# An antibody Fv against a Leuconostoc PemK/MazF family toxin

The surface covered by the binder consisted of a long, glycine-rich polar loop and the neighbouring strands, which carried both acidic and basic side chains. It belonged to a PemK/MazF family toxin from a type II toxin-antitoxin system of Leuconostoc.

Target sequence: MLSIKQGSIAFIDAEPHAGKEYGGHDTTTGNIRRPVIVISGNDFNRVSGSFVMVFPITSQDKSRNPLAFPVLTNVQEGGIKGYIMATQILGYDFEARHGEVVGELDPGTTRKLAKIAQAMFK

Starting Fv sequences: VH: EVQLVQSGAEVKKPGESLKISCKGSGYKFTSSYLGWVRQMPGKGLEWMGDIRPKLSKTYYSEKFKVQVTISADKSISTAYLQWSSLKASDTAMYYCARKGRNEFLALVYWGQGTLVTVSS VL: DIVMTQTPLSLSVTPGQPASISCRSSQSLVSSDGDEGLHWYLQKPGQSPQLLIYEVDNRFEGVPDRFSGSGSGTDFTLKISRVEAEDVGVYYCMQRLKSPETFGQGTKVEIK

A model of the two together, with the target as the first chain:
Amino acid sequence: MLSIKQGSIAFIDAEPHAGKEYGGHDTTTGNIRRPVIVISGNDFNRVSGSFVMVFPITSQDKSRNPLAFPVLTNVQEGGIKGYIMATQILGYDFEARHGEVVGELDPGTTRKLAKIAQAMFK
Amino acid sequence: EVQLVQSGAEVKKPGESLKISCKGSGYKFTSSYLGWVRQMPGKGLEWMGDIRPKLSKTYYSEKFKVQVTISADKSISTAYLQWSSLKASDTAMYYCARKGRNEFLALVYWGQGTLVTVSS
Amino acid sequence: DIVMTQTPLSLSVTPGQPASISCRSSQSLVSSDGDEGLHWYLQKPGQSPQLLIYEVDNRFEGVPDRFSGSGSGTDFTLKISRVEAEDVGVYYCMQRLKSPETFGQGTKVEIK
Repeated sequence: MLSIKQGSIAFIDAEPHAGKEYGGHDTTTGNIRRPVIVISGNDFNRVSGSFVMVFPITSQDKSRNPLAFPVLTNVQEGGIKGYIMATQILGYDFEARHGEVVGELDPGTTRKLAKIAQAMFK
Repeated sequence: EVQLVQSGAEVKKPGESLKISCKGSGYKFTSSYLGWVRQMPGKGLEWMGDIRPKLSKTYYSEKFKVQVTISADKSISTAYLQWSSLKASDTAMYYCARKGRNEFLALVYWGQGTLVTVSS
Repeated sequence: DIVMTQTPLSLSVTPGQPASISCRSSQSLVSSDGDEGLHWYLQKPGQSPQLLIYEVDNRFEGVPDRFSGSGSGTDFTLKISRVEAEDVGVYYCMQRLKSPETFGQGTKVEIK
């Protein structure tokens, strides 16, 4: 089992959601899982217990958005292909959302995304 | 190696009950959804429903909702499809299939199928 | 229910020649997030179905590059650039936008 850290790639239950938040696709078929990037720092993640801050990933083509970052990773049983949406930072109880770590971003991309998250609060 | 091994072929009479199984291995059984697909003789594929074993939560096609019960026993990594009273029209091949881990939930790995024959 | 209509229902192809299969949905498959849950499966004679293409145009791991998917909205296409003997079987499109998830009728591909 992979531990949660800044840069972890994970799946979570994205329902319920509201408005323009990135959610699941179809609650009637149970299609509610969404890949996310954990962007909260390791010290925060450790102290908070199960709470994390994330950027969602979408499979929609977002190549025109300067705050959307392409991701292609080969995880067992299919890959994650899409865009990390640094336009929304979301806070989730990882355990209650049935979170599951499946991979890790490279350190360079992780640092870049962390800077963007910091800039949201300036 | 992901494998889905289904129980053997069944020959039944109308009105009898039946429970067929699908045992998953090579992955964490509770980490994904498992679906059941029917294929009537000479016909195409029909989605019957899914189960999320972690939560024991089932999602049925309305067509099949009252005809079958989908369940799982996560302690032995096994899903089930069950009829309380078979009809001749239930004669078909039944596949279990594991959905992918990503948001797309495609049916990625399929069992070998269980042929169910219901005849009087 | 979303009806998935495949054309043609049967296709006889000379080895090495291209093949094209159309799949049309009764309504747009674009989700609120912009995703399109349109998948392609192959069922070879006597075998279980196998995934070829997921989300319109993504080849599944191990699928040869002679298979490609395209389309959007309600109109989707699977192409085989050069049909080989091992490509014989029934091809299905499938949508997962709305319950119930539905398949097309299938397209049987045979070698001439």

All structures and changes in binding were computed, and none was measured. Binder residues are marked heavy or light, and unmarked residues belong to the target. Numbering runs sequentially along each chain. Each step was built on, and compared with, the best design up to that point, called the reference.

## The CDR3 loops and the target's long loop

Step 1 introduced heavy p.Leu105Phe, replacing a CDR3 leucine that rested against target Asn31. In the prediction, this substitution outperformed the starting design, and it was carried forward. The phenylalanine kept the Asn31 contact and also reached Arg33, while heavy Lys99 gained a hydrogen bond to Asn31. The larger ring probably covered more of the loop, although contacts also came and went elsewhere.

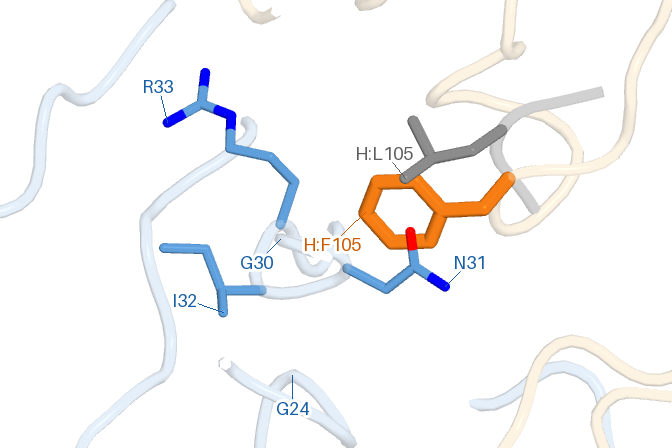
Heavy p.Leu105Phe, with the old side chain in gray, the new one in orange and target residues, including Asn31, Ile32 and Arg33, in blue. Only one of the repeated predictions is pictured each time, with dashes for its possible hydrogen bonds; the text counts only contacts that most of the models share.

Step 2 combined heavy p.Phe105Asn + light p.Ser99Asn. The phenylalanine had lain against Asn31 and Arg33, and the serine against Thr28. After these substitutions the binder was predicted to bind more tightly, and it became the reference. Heavy Asn105 hydrogen-bonded to the backbone of Gly30 and Asn31 and touched Ile32. Light Asn99 bonded to the Thr28 backbone and contacted Thr28 and Thr29. Amides plausibly suited a loop with exposed peptide groups, but this step did not separate their contributions.

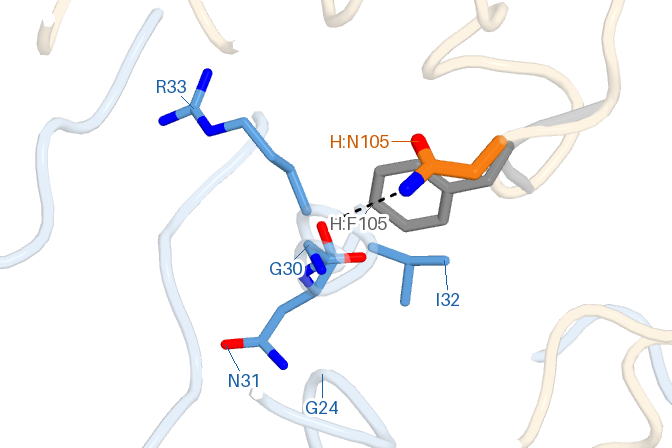
Heavy p.Phe105Asn beside target Gly30, Asn31, Ile32 and Arg33.

## Acidic residues of the light chain

Step 3 made light p.Asp33Glu in CDR1. The aspartate had touched Tyr22, formed a salt bridge with Arg34 and bonded to the Gly23 backbone, while its own backbone bonded to Gln60. When binding was computed, the variant bound less strongly than the reference. Glutamate retained all of these contacts except the bond to Gln60. With the charge unchanged, the extra methylene may have displaced the main chain.

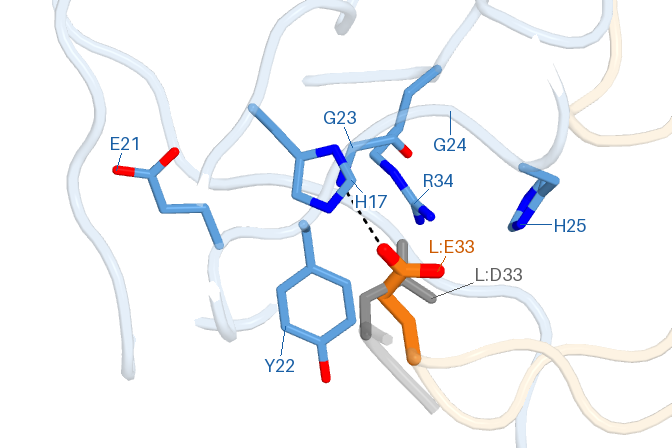
Light p.Asp33Glu among target Tyr22, Gly23, His25 and Arg34.

Step 4 made light p.Glu101Asp, shortening a CDR3 side chain that lay against Thr29. According to the prediction, the variant bound far worse than the reference. Aspartate only grazed Thr29, and the hydrogen bond from heavy Tyr33 moved from the Asn31 backbone to that of Gly30. The position appeared to need glutamate's reach, although these modest changes did not fully explain so large a loss.

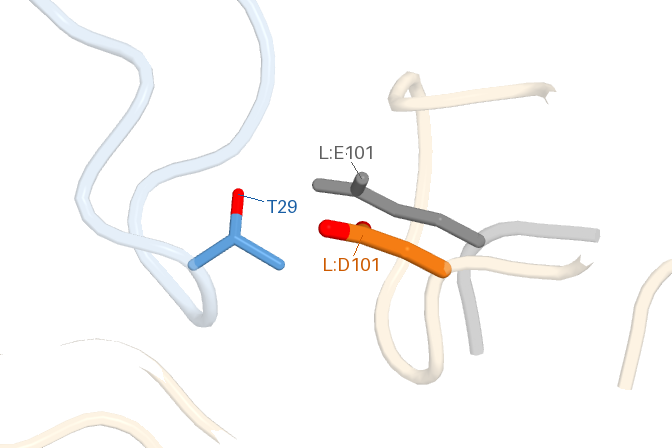
Light p.Glu101Asp next to target Thr29.

## Contacts across the long loop and adjoining strands

Step 5 introduced heavy p.Arg52Trp in CDR2, where the arginine had formed a salt bridge with Asp13 while sitting near the like charge of Arg33. With this substitution, the binder was expected to grip the target more loosely than the reference did. Tryptophan lay against Asp13, Arg33 and His98. The salt bridge was apparently worth more than the added surface and the relief of repulsion together.

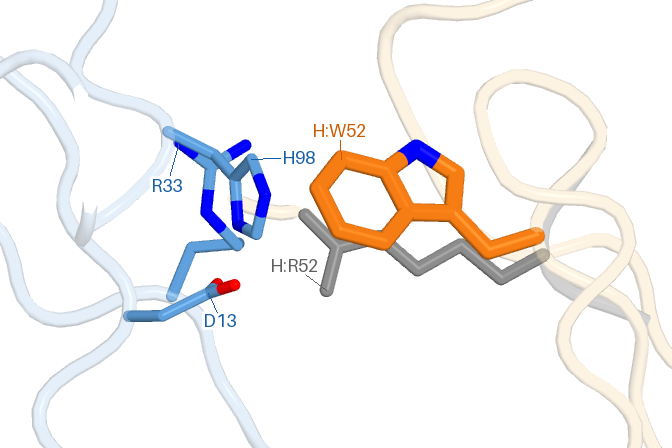
Heavy p.Arg52Trp with target Asp13, Arg33 and His98.

Step 6 made heavy p.Asn105Leu, restoring the starting residue where asparagine had touched Ile32 and bonded to the Gly30 and Asn31 backbone. The modelled complex was less tightly bound than that of the reference. Leucine contacted only Asn31, and heavy Phe104 lost its contact with Ile32. Leucine resembles asparagine in size but has no polar side-chain atoms, so this single exchange suggested that the amide's hydrogen bonds mattered in their own right.

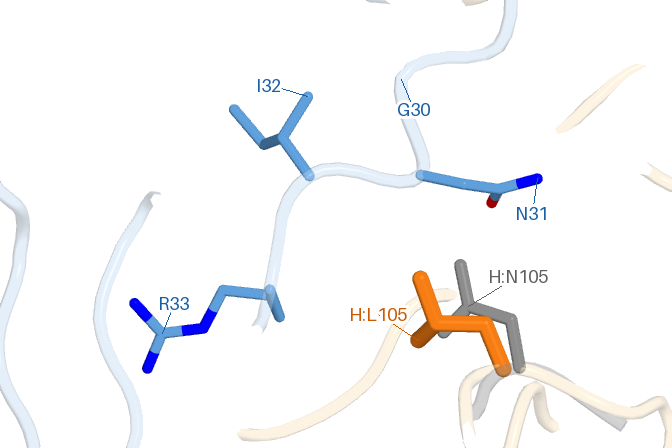
Heavy p.Asn105Leu alongside target Gly30, Asn31 and Ile32.

Step 7 combined heavy p.Arg101Ile + heavy p.Glu103Ser. The arginine had rested on Phe11 and formed salt bridges with Glu77 and Glu100, whereas the glutamate had only brushed Gly79. The pair's predicted binding fell far below that of the reference. Isoleucine kept only the Phe11 contact, serine found no stable partner, and heavy Lys28 and heavy Ser31 lost their hydrogen bonds to Glu77. The missing salt bridges were a likely cause, but the serine could also have contributed.

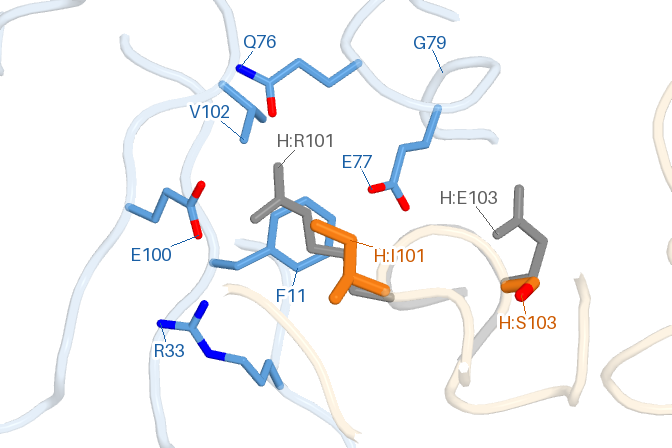
Heavy p.Arg101Ile + heavy p.Glu103Ser near target Phe11, Glu77, Gly79 and Glu100.

Step 8 paired heavy p.Asp50Pro + light p.Glu101Asp. Both old residues had met Thr29, the heavy aspartate only marginally. After the two substitutions, the binder was predicted to bind far more loosely. Proline remained at the fringe of Thr29, light Asp101 had no lasting target contact, and heavy Arg101 lost its salt bridge with Glu100. The light substitution had been very costly alone in step 4, so the proline's share could not be judged.

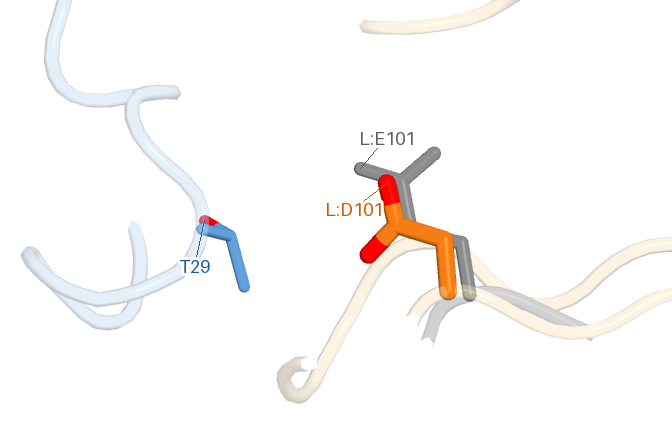
Light p.Glu101Asp, as modelled in step 8, with target Thr29.

Step 9 made heavy p.Arg101Leu, again replacing the arginine that spanned Phe11, Glu77 and Glu100. Computed binding was weaker for the variant than for the reference. Leucine touched Phe11, Arg33 and Glu77, and heavy Lys54 took up a salt bridge with Glu100. Together with step 7, this suggested that hydrophobic contact could not replace a positive charge placed between the two glutamates.

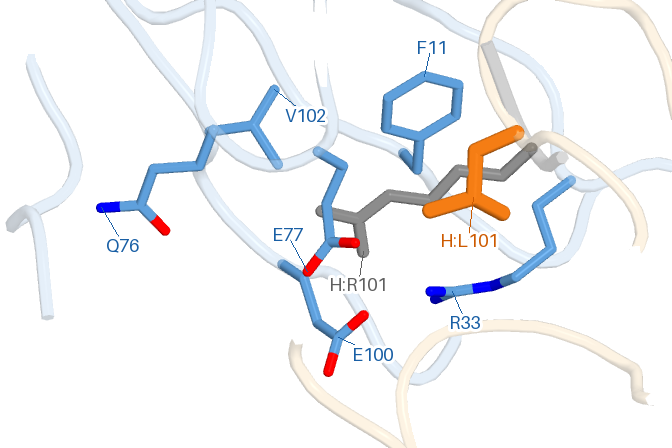
Heavy p.Arg101Leu facing target Phe11, Arg33, Glu77 and Glu100.

Step 10 altered both CDR1 loops with heavy p.Tyr33Arg + light p.Gly34Ala. The tyrosine had covered Gly30 and Asn31 and bonded to the Asn31 backbone, and the glycine's backbone had bonded to Gln60. The prediction had this variant binding far worse than the reference. Alanine kept the Gln60 bond, and arginine bonded to Asn31 and to the backbone of Thr29 and Gly30. However, heavy Asn105 lost its bond to Gly30 and heavy Phe104 left Ile32. The arginine may have made its bonds at its neighbours' expense, or alanine may have strained a turn suited to glycine; neither was tested alone.

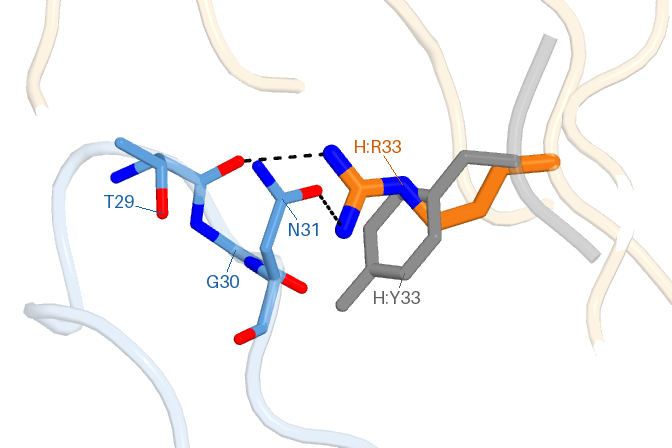
Heavy p.Tyr33Arg against target Thr29, Gly30 and Asn31.

Step 11 introduced heavy p.Asn102Ser in CDR3. The asparagine had touched Phe11 and Gly79 and bonded to the backbone of Glu77 and Gly79. Once this substitution was made, the binder was expected to hold the target more tightly, and it became the reference. Serine kept only the bond to the Gly79 backbone, so the contacts did not explain the gain. A smaller polar residue may have made that bond with less strain.

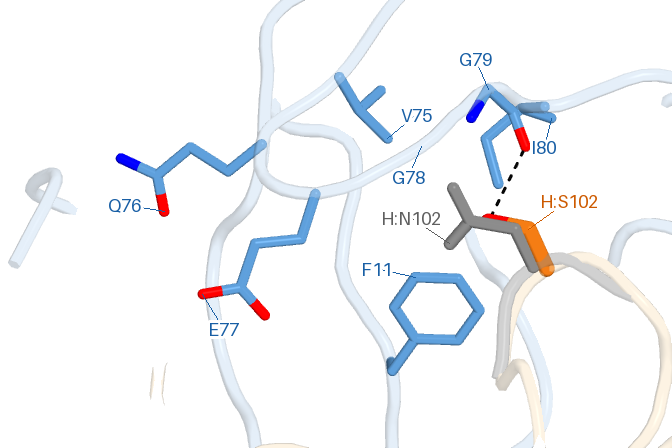
Heavy p.Asn102Ser beside target Phe11, Glu77 and Gly79.

## The light chain around target His25 and Thr28

Step 12 combined light p.Lys98Gln + light p.Asn99Ser. The lysine had skimmed Asp26 and Thr29, while the asparagine had contacted Thr28 and Thr29 and bonded to the Thr28 backbone. The resulting complex was predicted to be looser than that of the reference. Glutamine made no persistent contact, and serine scarcely reached Thr28. Loss of the asparagine's hold was the simplest explanation, although removing the lysine's charge may also have mattered.

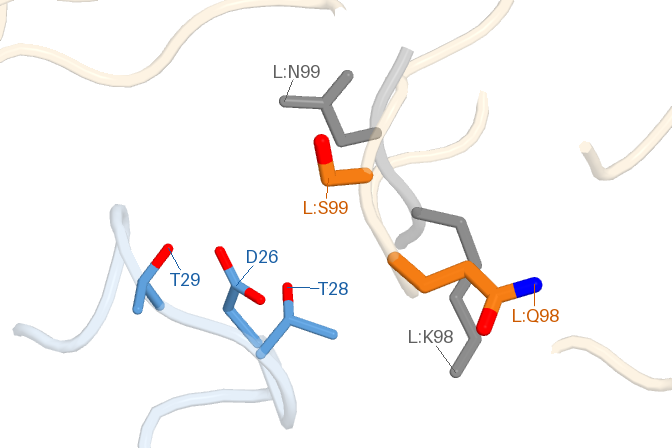
Light p.Lys98Gln + light p.Asn99Ser with target Asp26, Thr28 and Thr29.

Step 13 made light p.Asp35Thr in CDR1. The aspartate had lain against His25, hydrogen-bonded to His25, Thr58 and Gln60, and formed a salt bridge with Arg34. In predicted binding, the substitution underperformed the reference by a wide margin. Threonine merely touched Gln60, and light Ser32 and light Asp33 also lost hydrogen bonds. The carboxylate seemed to tie separate segments of the target together and position the surrounding binder loop, which a neutral, branched side chain could not do.

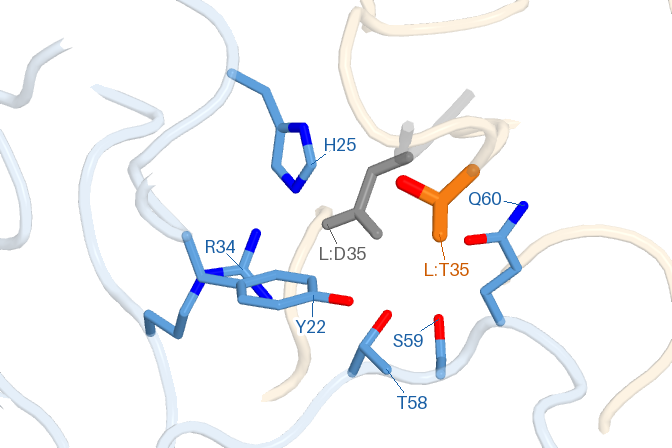
Light p.Asp35Thr among target His25, Arg34, Thr58 and Gln60.

Step 14 paired light p.Ser31Gly + light p.Asn99Thr. The serine had rested on His25, and the asparagine had engaged Thr28 and Thr29. After these substitutions, modelled binding was weaker. Glycine had no stable contact, and the new threonine bonded to Thr29 in place of the Thr28 backbone. Light Ser32, light Asp33 and light Asp35 also lost hydrogen bonds. A more flexible CDR1, the shorter reach of threonine, or both could have been responsible.

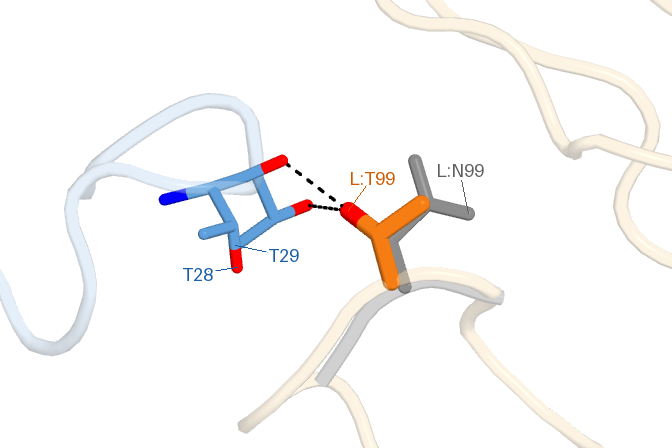
Light p.Asn99Thr next to target Thr28 and Thr29.

## The target backbone at Gly79 and Thr28

Step 15 introduced heavy p.Ser102Tyr, replacing the serine bonded to the Gly79 backbone. By computation, the variant bound less strongly than the reference. Tyrosine spread over Phe11, Val75 and Glu77 through Ile80 and bonded to the Gln76 backbone, to which heavy Arg101 lost its own bond. Both asparagine and tyrosine touched more of the target than serine yet ranked below it, suggesting that bulk carried a cost here.

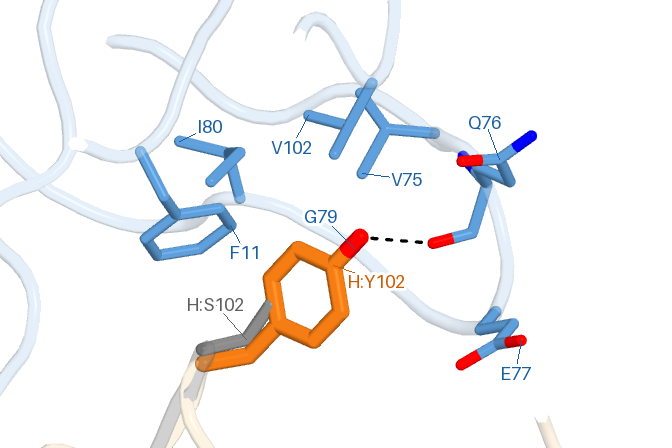
Heavy p.Ser102Tyr with target Phe11, Val75, Gln76, Glu77, Gly79 and Ile80.

Step 16 made light p.Asn99Gln, lengthening the side chain that had touched Thr28 and Thr29 and bonded to the Thr28 backbone. According to the prediction, the variant bound worse than the reference. Glutamine touched only Thr29, and light Glu101 lost its contact with that residue. Because the amide was retained, its placement appeared to be what mattered, consistent with steps 12 and 14.

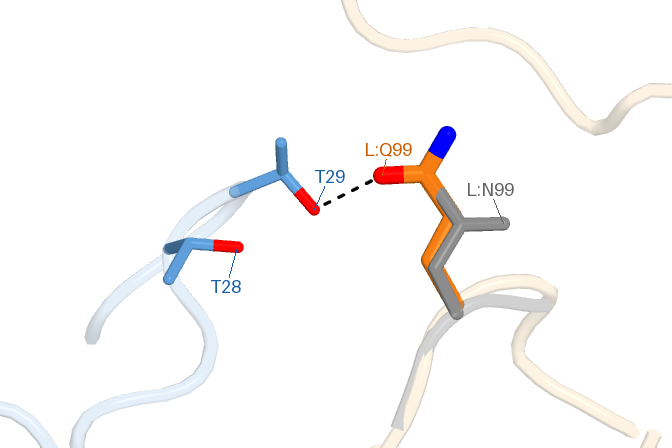
Light p.Asn99Gln beside target Thr28 and Thr29.

## The interface as a whole

The highest-ranked design was that of step 11, which differed from the start by heavy p.Asn102Ser + heavy p.Leu105Asn + light p.Ser99Asn. Its predicted binding was far better than that of the starting Fv, and its interface was modelled with confidence.

Final Fv sequences: VH: EVQLVQSGAEVKKPGESLKISCKGSGYKFTSSYLGWVRQMPGKGLEWMGDIRPKLSKTYYSEKFKVQVTISADKSISTAYLQWSSLKASDTAMYYCARKGRSEFNALVYWGQGTLVTVSS VL: DIVMTQTPLSLSVTPGQPASISCRSSQSLVSSDGDEGLHWYLQKPGQSPQLLIYEVDNRFEGVPDRFSGSGSGTDFTLKISRVEAEDVGVYYCMQRLKNPETFGQGTKVEIK

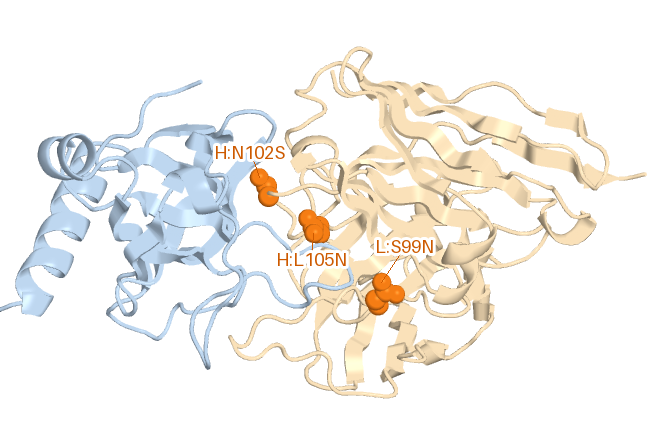
The whole final complex, with the target in pale blue, the binder in pale orange and the side chains that differ from the start as orange spheres.

Along the target's long loop, the predictions favored short amides able to bond to the backbone: asparagine at heavy 105 for Gly30 and Asn31, and at light 99 for Thr28. Glutamate at light 101 supplied the reach to Thr29. Tyrosine at heavy 33 covered Gly30 and Asn31, although it was never varied alone. Beside Gly79, a small polar serine was preferred at heavy 102.

At the charged sites, the predictions favored arginine at heavy 101 for Glu77 and Glu100, arginine at heavy 52 for Asp13, and aspartates at light 33 and light 35 around His25, Arg34 and Gln60. They disfavored trading these charges for hydrophobic or neutral side chains, adding bulk at heavy 102, and changing the length of a well-placed acid or amide by even one methylene.